The starting design is a 94-residue helical minibinder that lays its second and third helices against a helical patch of the CRISPR system Cms protein Csm2.

Target sequence: MGQYKERNDNRERNSNRERSGSGEVQTVVYEIGQLKMLKDLDIKLMADEKGYADKIAHTLKNMKTAQLRRFFGAIKKIERTIQEENSEKAWSDVEAEFYLLKPKIAYAKGRKLIPDEFYQVLKVSLNKIDIGSNEEKIENFKRFVKFLESIIAYHKFYGGD

Starting binder: SEEEELESLMEEAEQALNRFLELARKRREQAESGPENSAAARAALNEEVEEIFFKLAIAAFGIIDAFEEDDDEDDSEFEEELMEILAEAYRLLQ

Predicted starting complex, target first:
């Protein structure tokens, strides 16, 4: 009795996770698209269990960790430059590298290195970063770094290298 | 073949760079001509410049991927030069 209920609940949860991975990721894309800019992304909504990062990581089970880390490495390089200058001038120094992330994710999608749902999350997020003053752009980028770190953390939990 | 794919990517990148430089020059000349150009014509040119920039960048990332299989110091310098070309093209895009 409890085993059937648990298995049925697991199937529903797994089915909901699979639909949540696809349908809920579309909801995440829509909600990020409604933000004025990325710094407005609520940290609890982003990082908590059943939050955005958790939902996105569930759709990335078939993605290789090395590809995700390679993209994250480019992000960390930009972050280090921003931290070293610690001023709004830092954005001018990273602006080209930031913009190049946009064709970089388009390339990755075209090569099928990332699923379309993840591409859509990255695309909408990047478009919410280069908005506002240079100080605001830096804050938006820092929120993006935290978002990706959360996604990678859940990805490791689910796909475990 | 992989060699044919790399050659195709390199030709595509060269063609995209040449087209980008031509369109960037036209956009600069259009801005210097003043208000004679319609807003629609300016918007169309800006969109075309951005589109060709993206094609250039995508081709360049494909070339970089093809060279990352080699553990050659010259490949690393070539990748850095290619990234500098993209950064400079971005500055012209602005």
């Amino acid at each position: 009795m409890g085993q059937y209920k648990e298995r049925n609940d697991n199937r529903e949860r797994n089915s909901n996770r699979e639909r949540s991975g696809s349908g809920e990721v579309q909801t995440v894309v829509y909600e990020i698209g409604q933000l004025k800019m990325l710094k407005d992304l609520d940290i609890k909504l982003m990082a908590d269990e059943k939050g955005y990062a958790d939902k996105i990581a569930h759709t990335l089970k078939n993605m290789k960790t090395a590809q995700l880390r390679r993209f994250f490495g480019a992000i960390k390089k930009i972050e280090r430059t921003i931290q070293e200058e610690n001023s709004e001038k830092a954005w001018s120094d990273v602006e080209a590298e930031f913009y190049l992330l946009k064709p970089k994710i388009a390339y990755a999608k075209g090569r099928k290195l990332i699923p379309d749902e993840f591409y859509q999350v990255l695309k909408v997020s990047l478009n919410k970063i280069d908005i506002g003053s240079n100080e605001e752009k830096i804050e938006n980028f820092k929120r993006f770094v935290k978002f990706l770190e959360s996604i990678i953390a859940y990805h490791k939990f689910y796909g475990g290298d | 073949s992989e060699e044919e794919e790399l050659e195709s990517l390199m030709e595509e990148a060269e063609q995209a760079l040449n087209r980008f430089l031509e369109l960037a020059r036209k956009r600069r000349e259009q801005a210097e001509s003043g208000p004679e150009n319609s807003a629609a014509a300016r918007a169309a040119l800006n969109e075309e410049v951005e589109e060709i920039f993206f094609k250039l960048a995508i081709a360049a990332f494909g070339i970089i991927d093809a060279f990352e299989e080699d553990d050659d110091e010259d490949d690393s310098e070539f990748e850095e030069e290619l990234m500098e070309i993209l950064a400079e093209a971005y500055r012209l895009l602005q």

From binder helix 2, F53 packs against target Y99 and L100, F54 against target K102 and P103, A57 against target P103, and I58 against target Y107. Binder F61 spans target P103, K104 and Y107, while binder D65 rests on target Y107, hydrogen bonds to it and forms a salt bridge with target R111. From helix 3, L86 meets target L100, L93 meets target Y99, and Y90 covers target E95, A96 and Y99, with a hydrogen bond to E95.

All structures and binding outcomes here are computed, not measured. Each design adds mutations to the best binder so far, the incumbent.

## Design 1: positions 50 and 87

Mutating E to K at position 50 and A to V at position 87 produces tighter predicted binding. Position 50 has no lasting target contact either way. On helix 3, alanine 87 only grazes target A96 and L100, whereas valine packs against A96. A slightly larger hydrophobic group plausibly fills spare room there, though the charge reversal at 50 may also contribute. Both mutations carry forward.

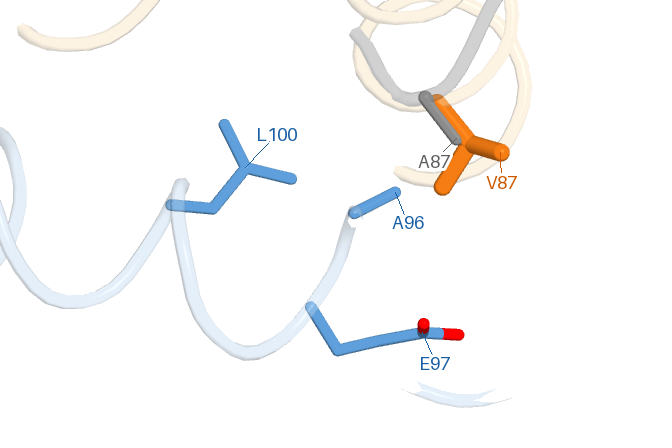
A to V at position 87 near target A96, E97 and L100, with the old side chain gray, the new one orange and target residues blue. In every panel, a dashed line is a polar contact in that particular model; some don't hold up in repeat predictions, and the text doesn't count them.

## Design 2: positions 54 and 58

With F to Y at position 54 and I to V at position 58, the modelled association deteriorates sharply. Tyrosine keeps the phenylalanine's contact with target P103 but loses K102. Valine, a carbon shorter, merely brushes target P103 and Y107, where isoleucine sat against Y107. Thinner packing at either position could explain the loss, and the incumbent stays.

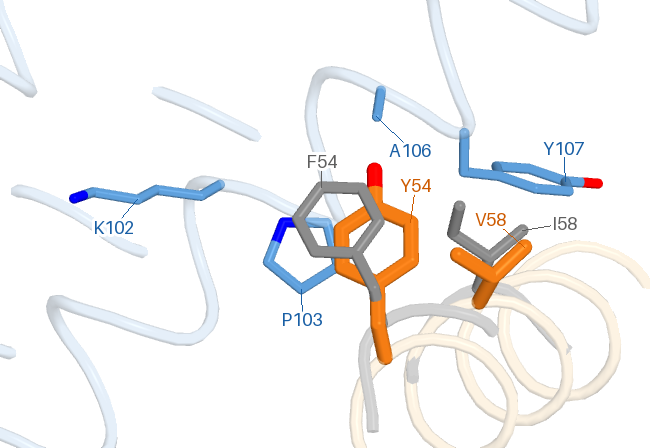
F to Y at position 54 and I to V at position 58, with target K102, P103, A106 and Y107.

## Design 3: positions 87 and 90

Changing V to D at position 87 and Y to H at position 90 seems to diminish predicted affinity greatly. The binder cannot be placed reliably, so only the old contacts offer clues. Aspartate would put a charge where valine meets the methyl group of target A96, and histidine may be too short to reproduce tyrosine's hydrogen bond to target E95. Neither mutation is kept.

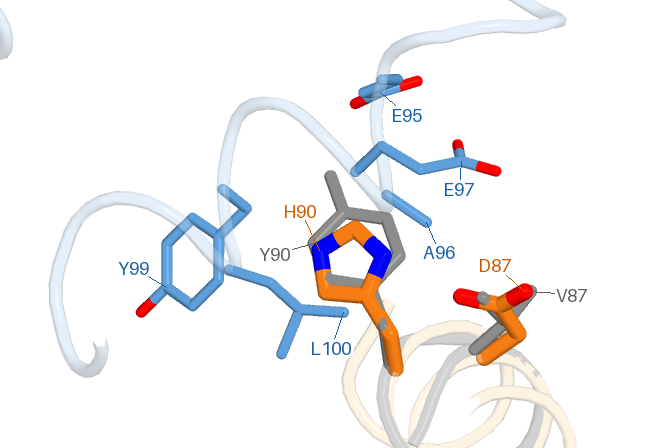
V to D at position 87 and Y to H at position 90, laid onto the incumbent's pose beside target E95, A96, Y99 and L100.

## Design 4: positions 83 and 93

The mutations are M to K at position 83 and L to P at position 93, and the computed hold on the target is far looser. No trustworthy pose emerges. In the incumbent, methionine skims target L100 and leucine lies against target Y99. Lysine would bring charge toward a greasy surface, and proline, lacking a backbone NH, could fray the end of helix 3. The incumbent stands.

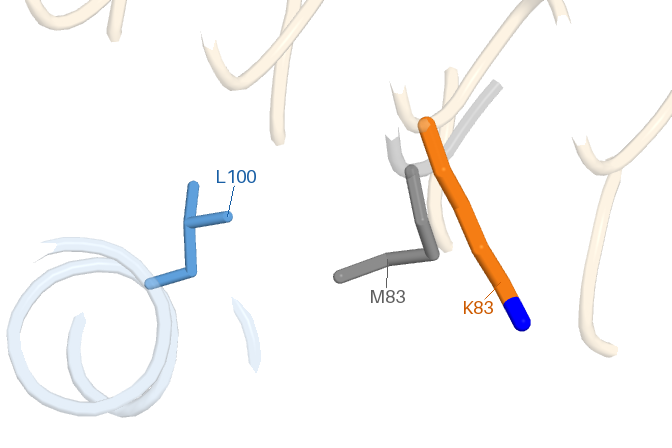
M to K at position 83, beside target L100.

## Design 5: positions 57 and 94

After A to L at position 57 and Q to M at position 94, the binder is expected to show a large loss in affinity relative to the incumbent. Residue 57 still meets target P103 and residue 94 gives up a faint contact with target E95, but the whole pose shifts. Binder F53 leaves target Y99, and binder F54 leaves target K102 and P103.

New backbone hydrogen bonds link binder G62 to target Y107 and binder E68 to target R70, and binder M83 settles on target L100, without making up the difference. Probably leucine is too bulky for alanine's space and levers the binder aside. Both mutations are dropped.

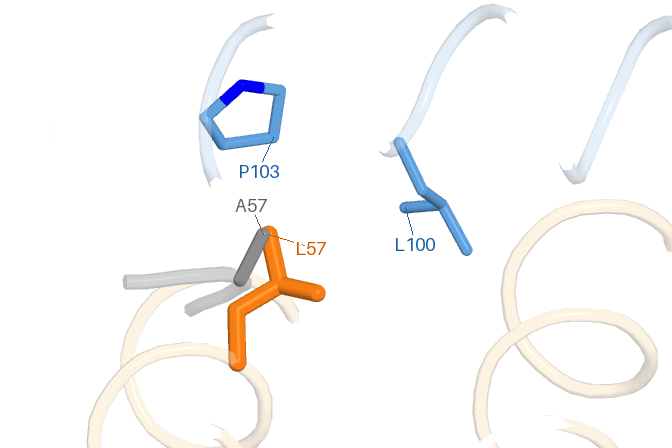
A to L at position 57, with target L100 and P103.

## Design 6: positions 25 and 93

There is reason to expect that R to A at position 25 and L to M at position 93 make binding stronger. Position 25, on helix 1, has no steady partner on the target before or after, and methionine lies against target Y99 just as leucine did. Its flexible, sulfur-containing chain may fit the ring better, but the contacts neither explain the gain nor assign it to one mutation. This design becomes the incumbent.

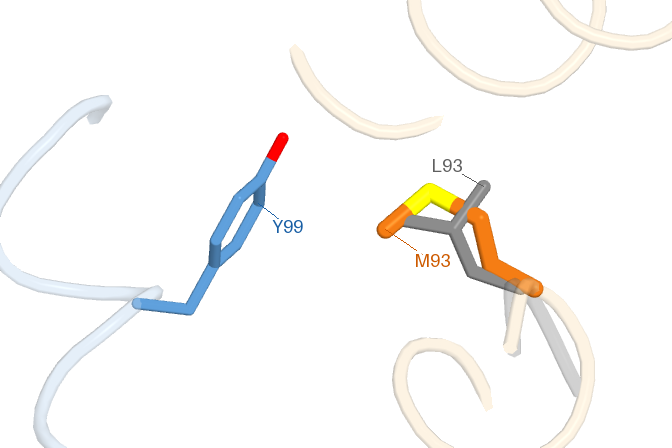
L to M at position 93, beside target Y99.

## Design 7: positions 54 and 65

What F to K at position 54 and D to Q at position 65 produce is much weaker predicted binding. There is no dependable pose to inspect. Lysine would replace a ring lying on target K102 and P103 with a positive charge next to K102, while neutral glutamine cannot keep aspartate's salt bridge to target R111. Either could be costly, and neither is carried forward.

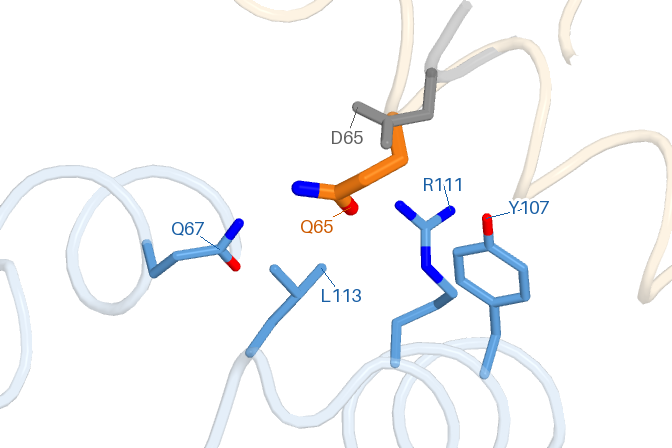
D to Q at position 65, with target Q67, Y107, R111 and L113.

## Design 8: positions 28 and 51

With R to K at position 28 and E to A at position 51, the modelled association seems to hold about level. Neither position engages the target consistently in either form, which fits the result. Binder F54 picks up a contact with target Y99, to no evident benefit, so the incumbent remains.

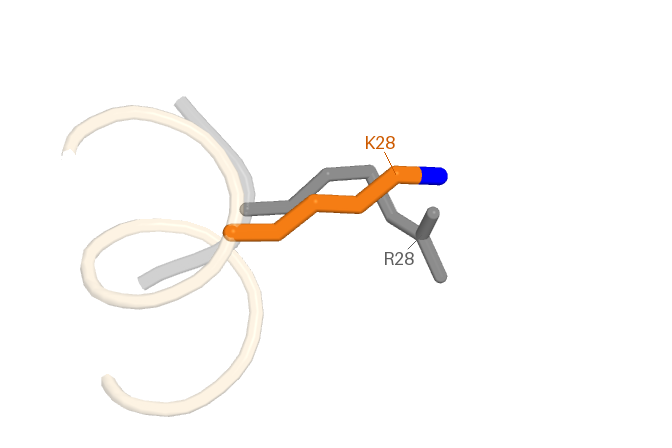
R to K at position 28, with no target residue near enough to draw.

## Design 9: positions 61 and 65

Mutating F to L at position 61 and D to S at position 65 is predicted to diminish affinity. The incumbent's F61 reaches target L100, P103, K104 and Y107, but leucine covers only P103 and K104. Serine just grazes target Y107, losing aspartate's hydrogen bond to it and the salt bridge to target R111. Both smaller side chains withdraw from Y107, a likely source of the loss. The design is set aside.

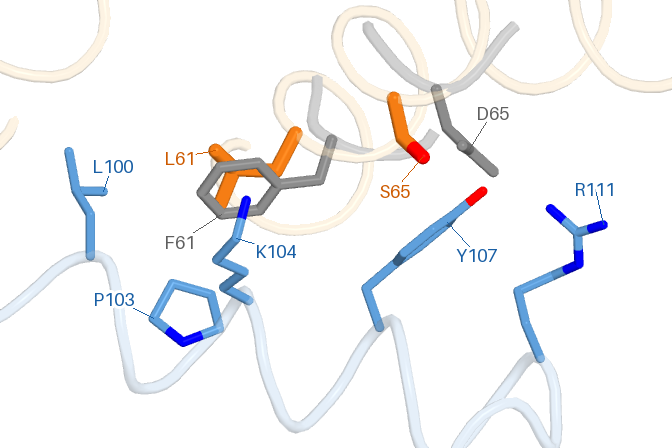
F to L at position 61 and D to S at position 65, with target L100, P103, K104, Y107 and R111.

## Design 10: positions 54 and 61

Here the change is F to L at position 54 with F to Y at position 61, and the predicted grip is looser. Leucine retains target P103 but not K102, perhaps because it lacks a broad face for the lysine's hydrocarbon stem. Tyrosine keeps target P103, K104 and Y107, and trades packing on L100 for a hydrogen bond to its backbone. Despite that bond, the incumbent stays ahead.

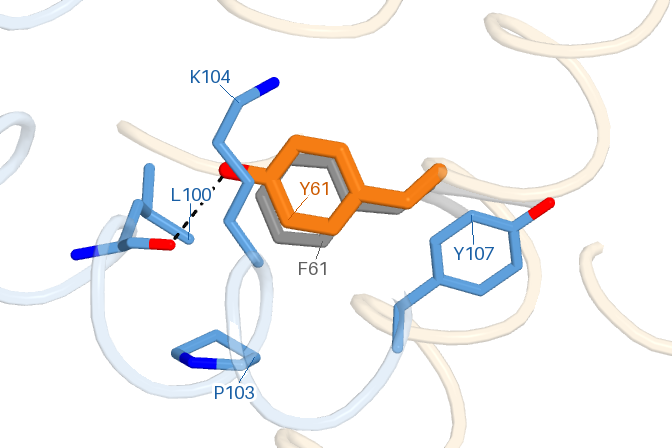
F to Y at position 61, with target L100, P103, K104 and Y107.

## Design 11: positions 75 and 89

After D to A at position 75 and A to L at position 89, computed affinity is roughly on a par with the incumbent's. Both sit on helix 3 and make no persistent target contact, before or after. The added hydrophobic surface apparently finds nothing on Csm2 to cover, and the mutations are not retained.

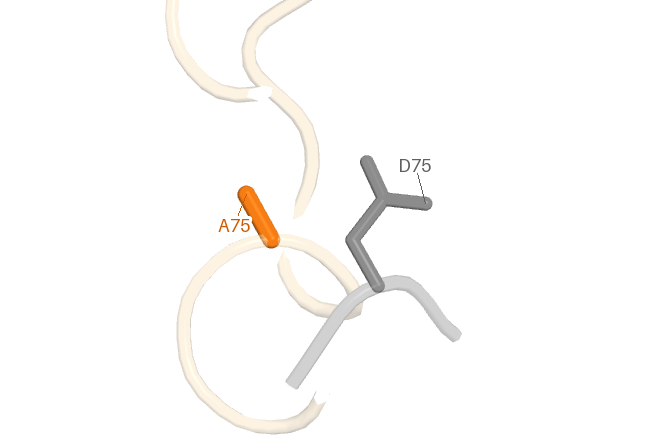
D to A at position 75, with no target residue close enough to show.

## Design 12: positions 61 and 94

F to Y at position 61 and Q to V at position 94 are expected to make binding neither appreciably stronger nor weaker. Tyrosine again preserves most of the ring's packing and hydrogen bonds to the backbone of target L100. Valine loses glutamine's light touch on target E95, and binder I58 comes off target Y107. The incumbent stays, but tyrosine looks tolerable at 61, which points to leucine 54 as the likelier problem in design 10.

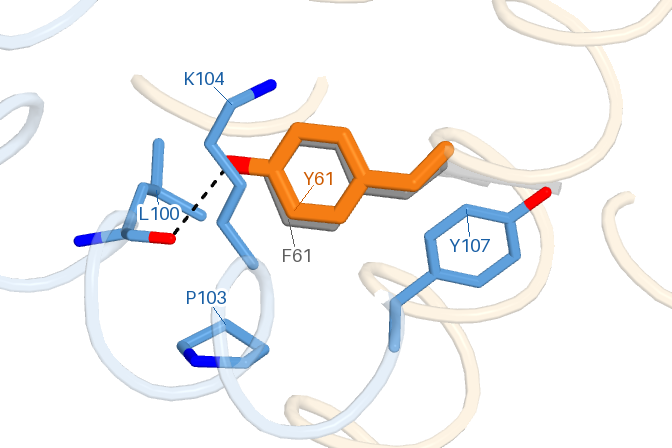
F to Y at position 61, among target L100, P103, K104 and Y107.

## Design 13: positions 54 and 58

The pairing of F to V at position 54 and I to M at position 58 yields far weaker binding in the prediction. Methionine maintains isoleucine's contact with target Y107, but valine has no stable contact where phenylalanine covered target K102 and P103. Its short reach is the more obvious suspect, although the two effects are not separated. Neither mutation is adopted.

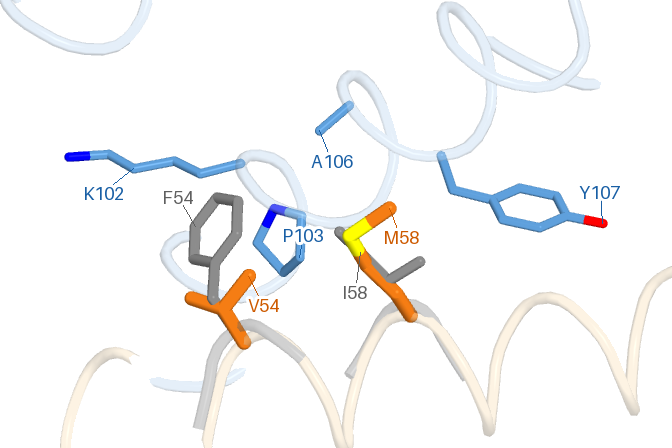
F to V at position 54 and I to M at position 58, with target K102, P103, A106 and Y107.

## Design 14: positions 53 and 54

With F to Y at position 53 and F to L at position 54, the computed association seems to deteriorate badly. Tyrosine sits on target Y99 and L100 as phenylalanine did, while leucine keeps target P103 and exchanges K102 for Y99. The drop exceeds that of design 10, which shares the leucine, so a hydroxyl at 53 may carry its own cost, perhaps from burial without a partner. The incumbent is unchanged.

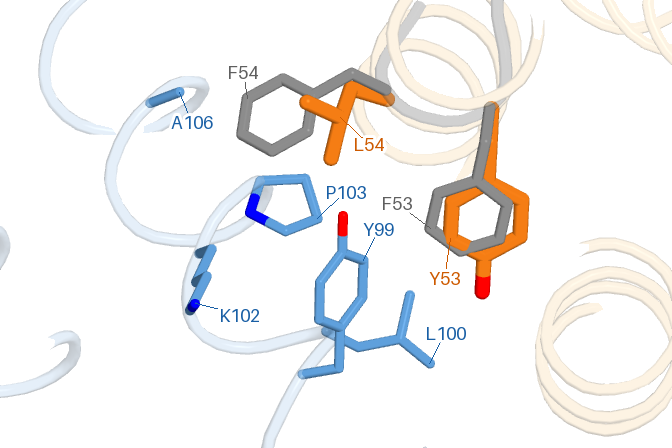
F to Y at position 53 and F to L at position 54, with target Y99, L100, K102 and P103.

## Design 15: positions 61 and 90

Introducing F to Y at position 61 and Y to I at position 90 appears to cut predicted affinity steeply. Tyrosine 61 makes the same contacts as in design 12. Isoleucine touches target A96, Y99 and L100 but forfeits the packing and hydrogen bond with E95, and binder F53 and M93 both lose target Y99. Since tyrosine 61 seems tolerated, position 90 is the probable cause, and its ring may help organize the packing around Y99. Both mutations are discarded.

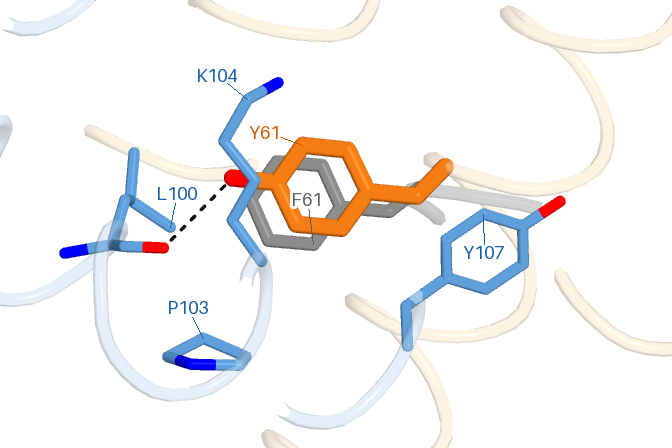
F to Y at position 61, shown with target L100, P103, K104 and Y107.

## Design 16: positions 54 and 62

The mutations are F to M at position 54 and G to V at position 62; the modelled hold is looser. Valine packs against target Y107, which glycine hardly reached, while methionine keeps target P103 and lets go of K102. Every replacement at 54 with an interpretable pose loses that lysine contact, suggesting that phenylalanine fits this spot particularly well. The incumbent stands.

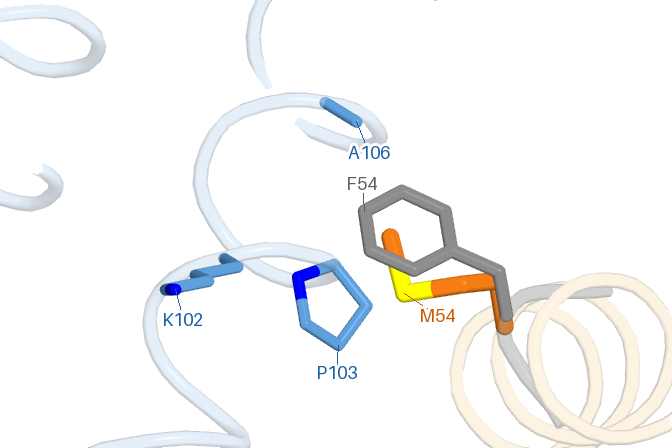
F to M at position 54, with target K102, P103 and A106.

## Design 17: positions 58 and 83

After I to T at position 58 and M to F at position 83, the binder is predicted to lose affinity relative to the incumbent. Threonine still meets target Y107, and phenylalanine packs against target E97 and L100 where methionine only skimmed L100, so the contacts alone do not explain it. Polar threonine may suit the ring less well, or the phenyl group may sit poorly beside acidic E97. Neither is kept.

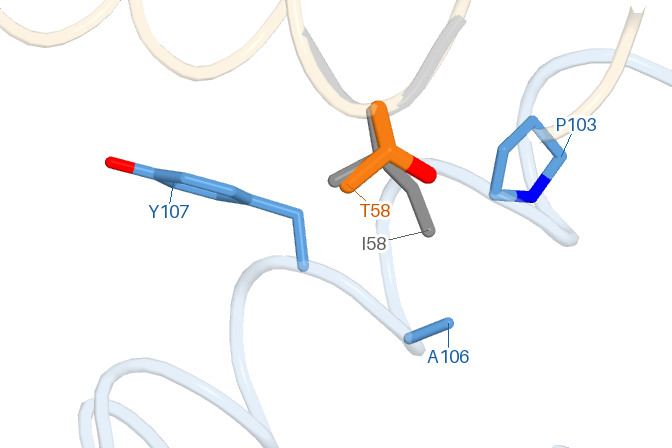
I to T at position 58, with target P103, A106 and Y107.

## What the predictions favor

The best overall is design 6, predicted to bind far better than the start. It carries R to A at position 25, E to K at position 50, A to V at position 87 and L to M at position 93, and its interface is modelled with confidence.

Final binder: SEEEELESLMEEAEQALNRFLELAAKRREQAESGPENSAAARAALNEEVKEIFFKLAIAAFGIIDAFEEDDDEDDSEFEEELMEILVEAYRLMQ

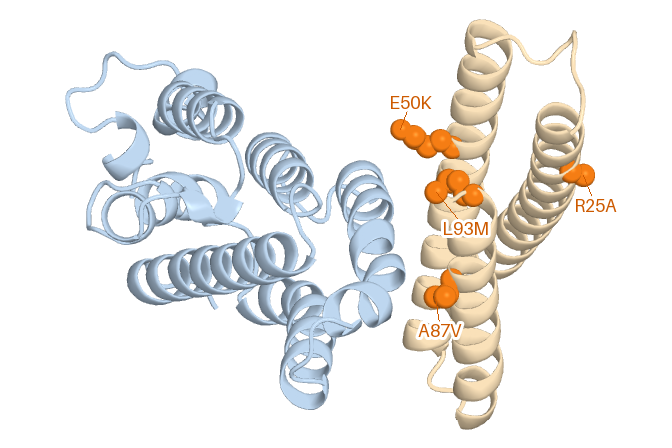
The final complex, with the target pale blue, the binder pale orange and side chains that differ from the start as orange spheres.

Against Csm2, the predictions favor a hydrophobic face over target A96, Y99, L100, P103 and Y107, with a polar anchor at each end: binder Y90 hydrogen bonding to target E95, and binder D65 pairing with target R111 and Y107. On binder helix 2, that means phenylalanine at 53 and 54, a small residue at 57, isoleucine at 58, and phenylalanine or tyrosine at 61. On helix 3, it means medium-sized hydrophobic residues, as in L86, V87 and M93.

Because the mutations come in pairs, these individual preferences are inferences. The predictions argue against replacing binder F54, crowding position 57, removing either anchor, or putting charge or proline into the hydrophobic face. They also give little reason to accept a new contact at the price of the existing aromatic packing.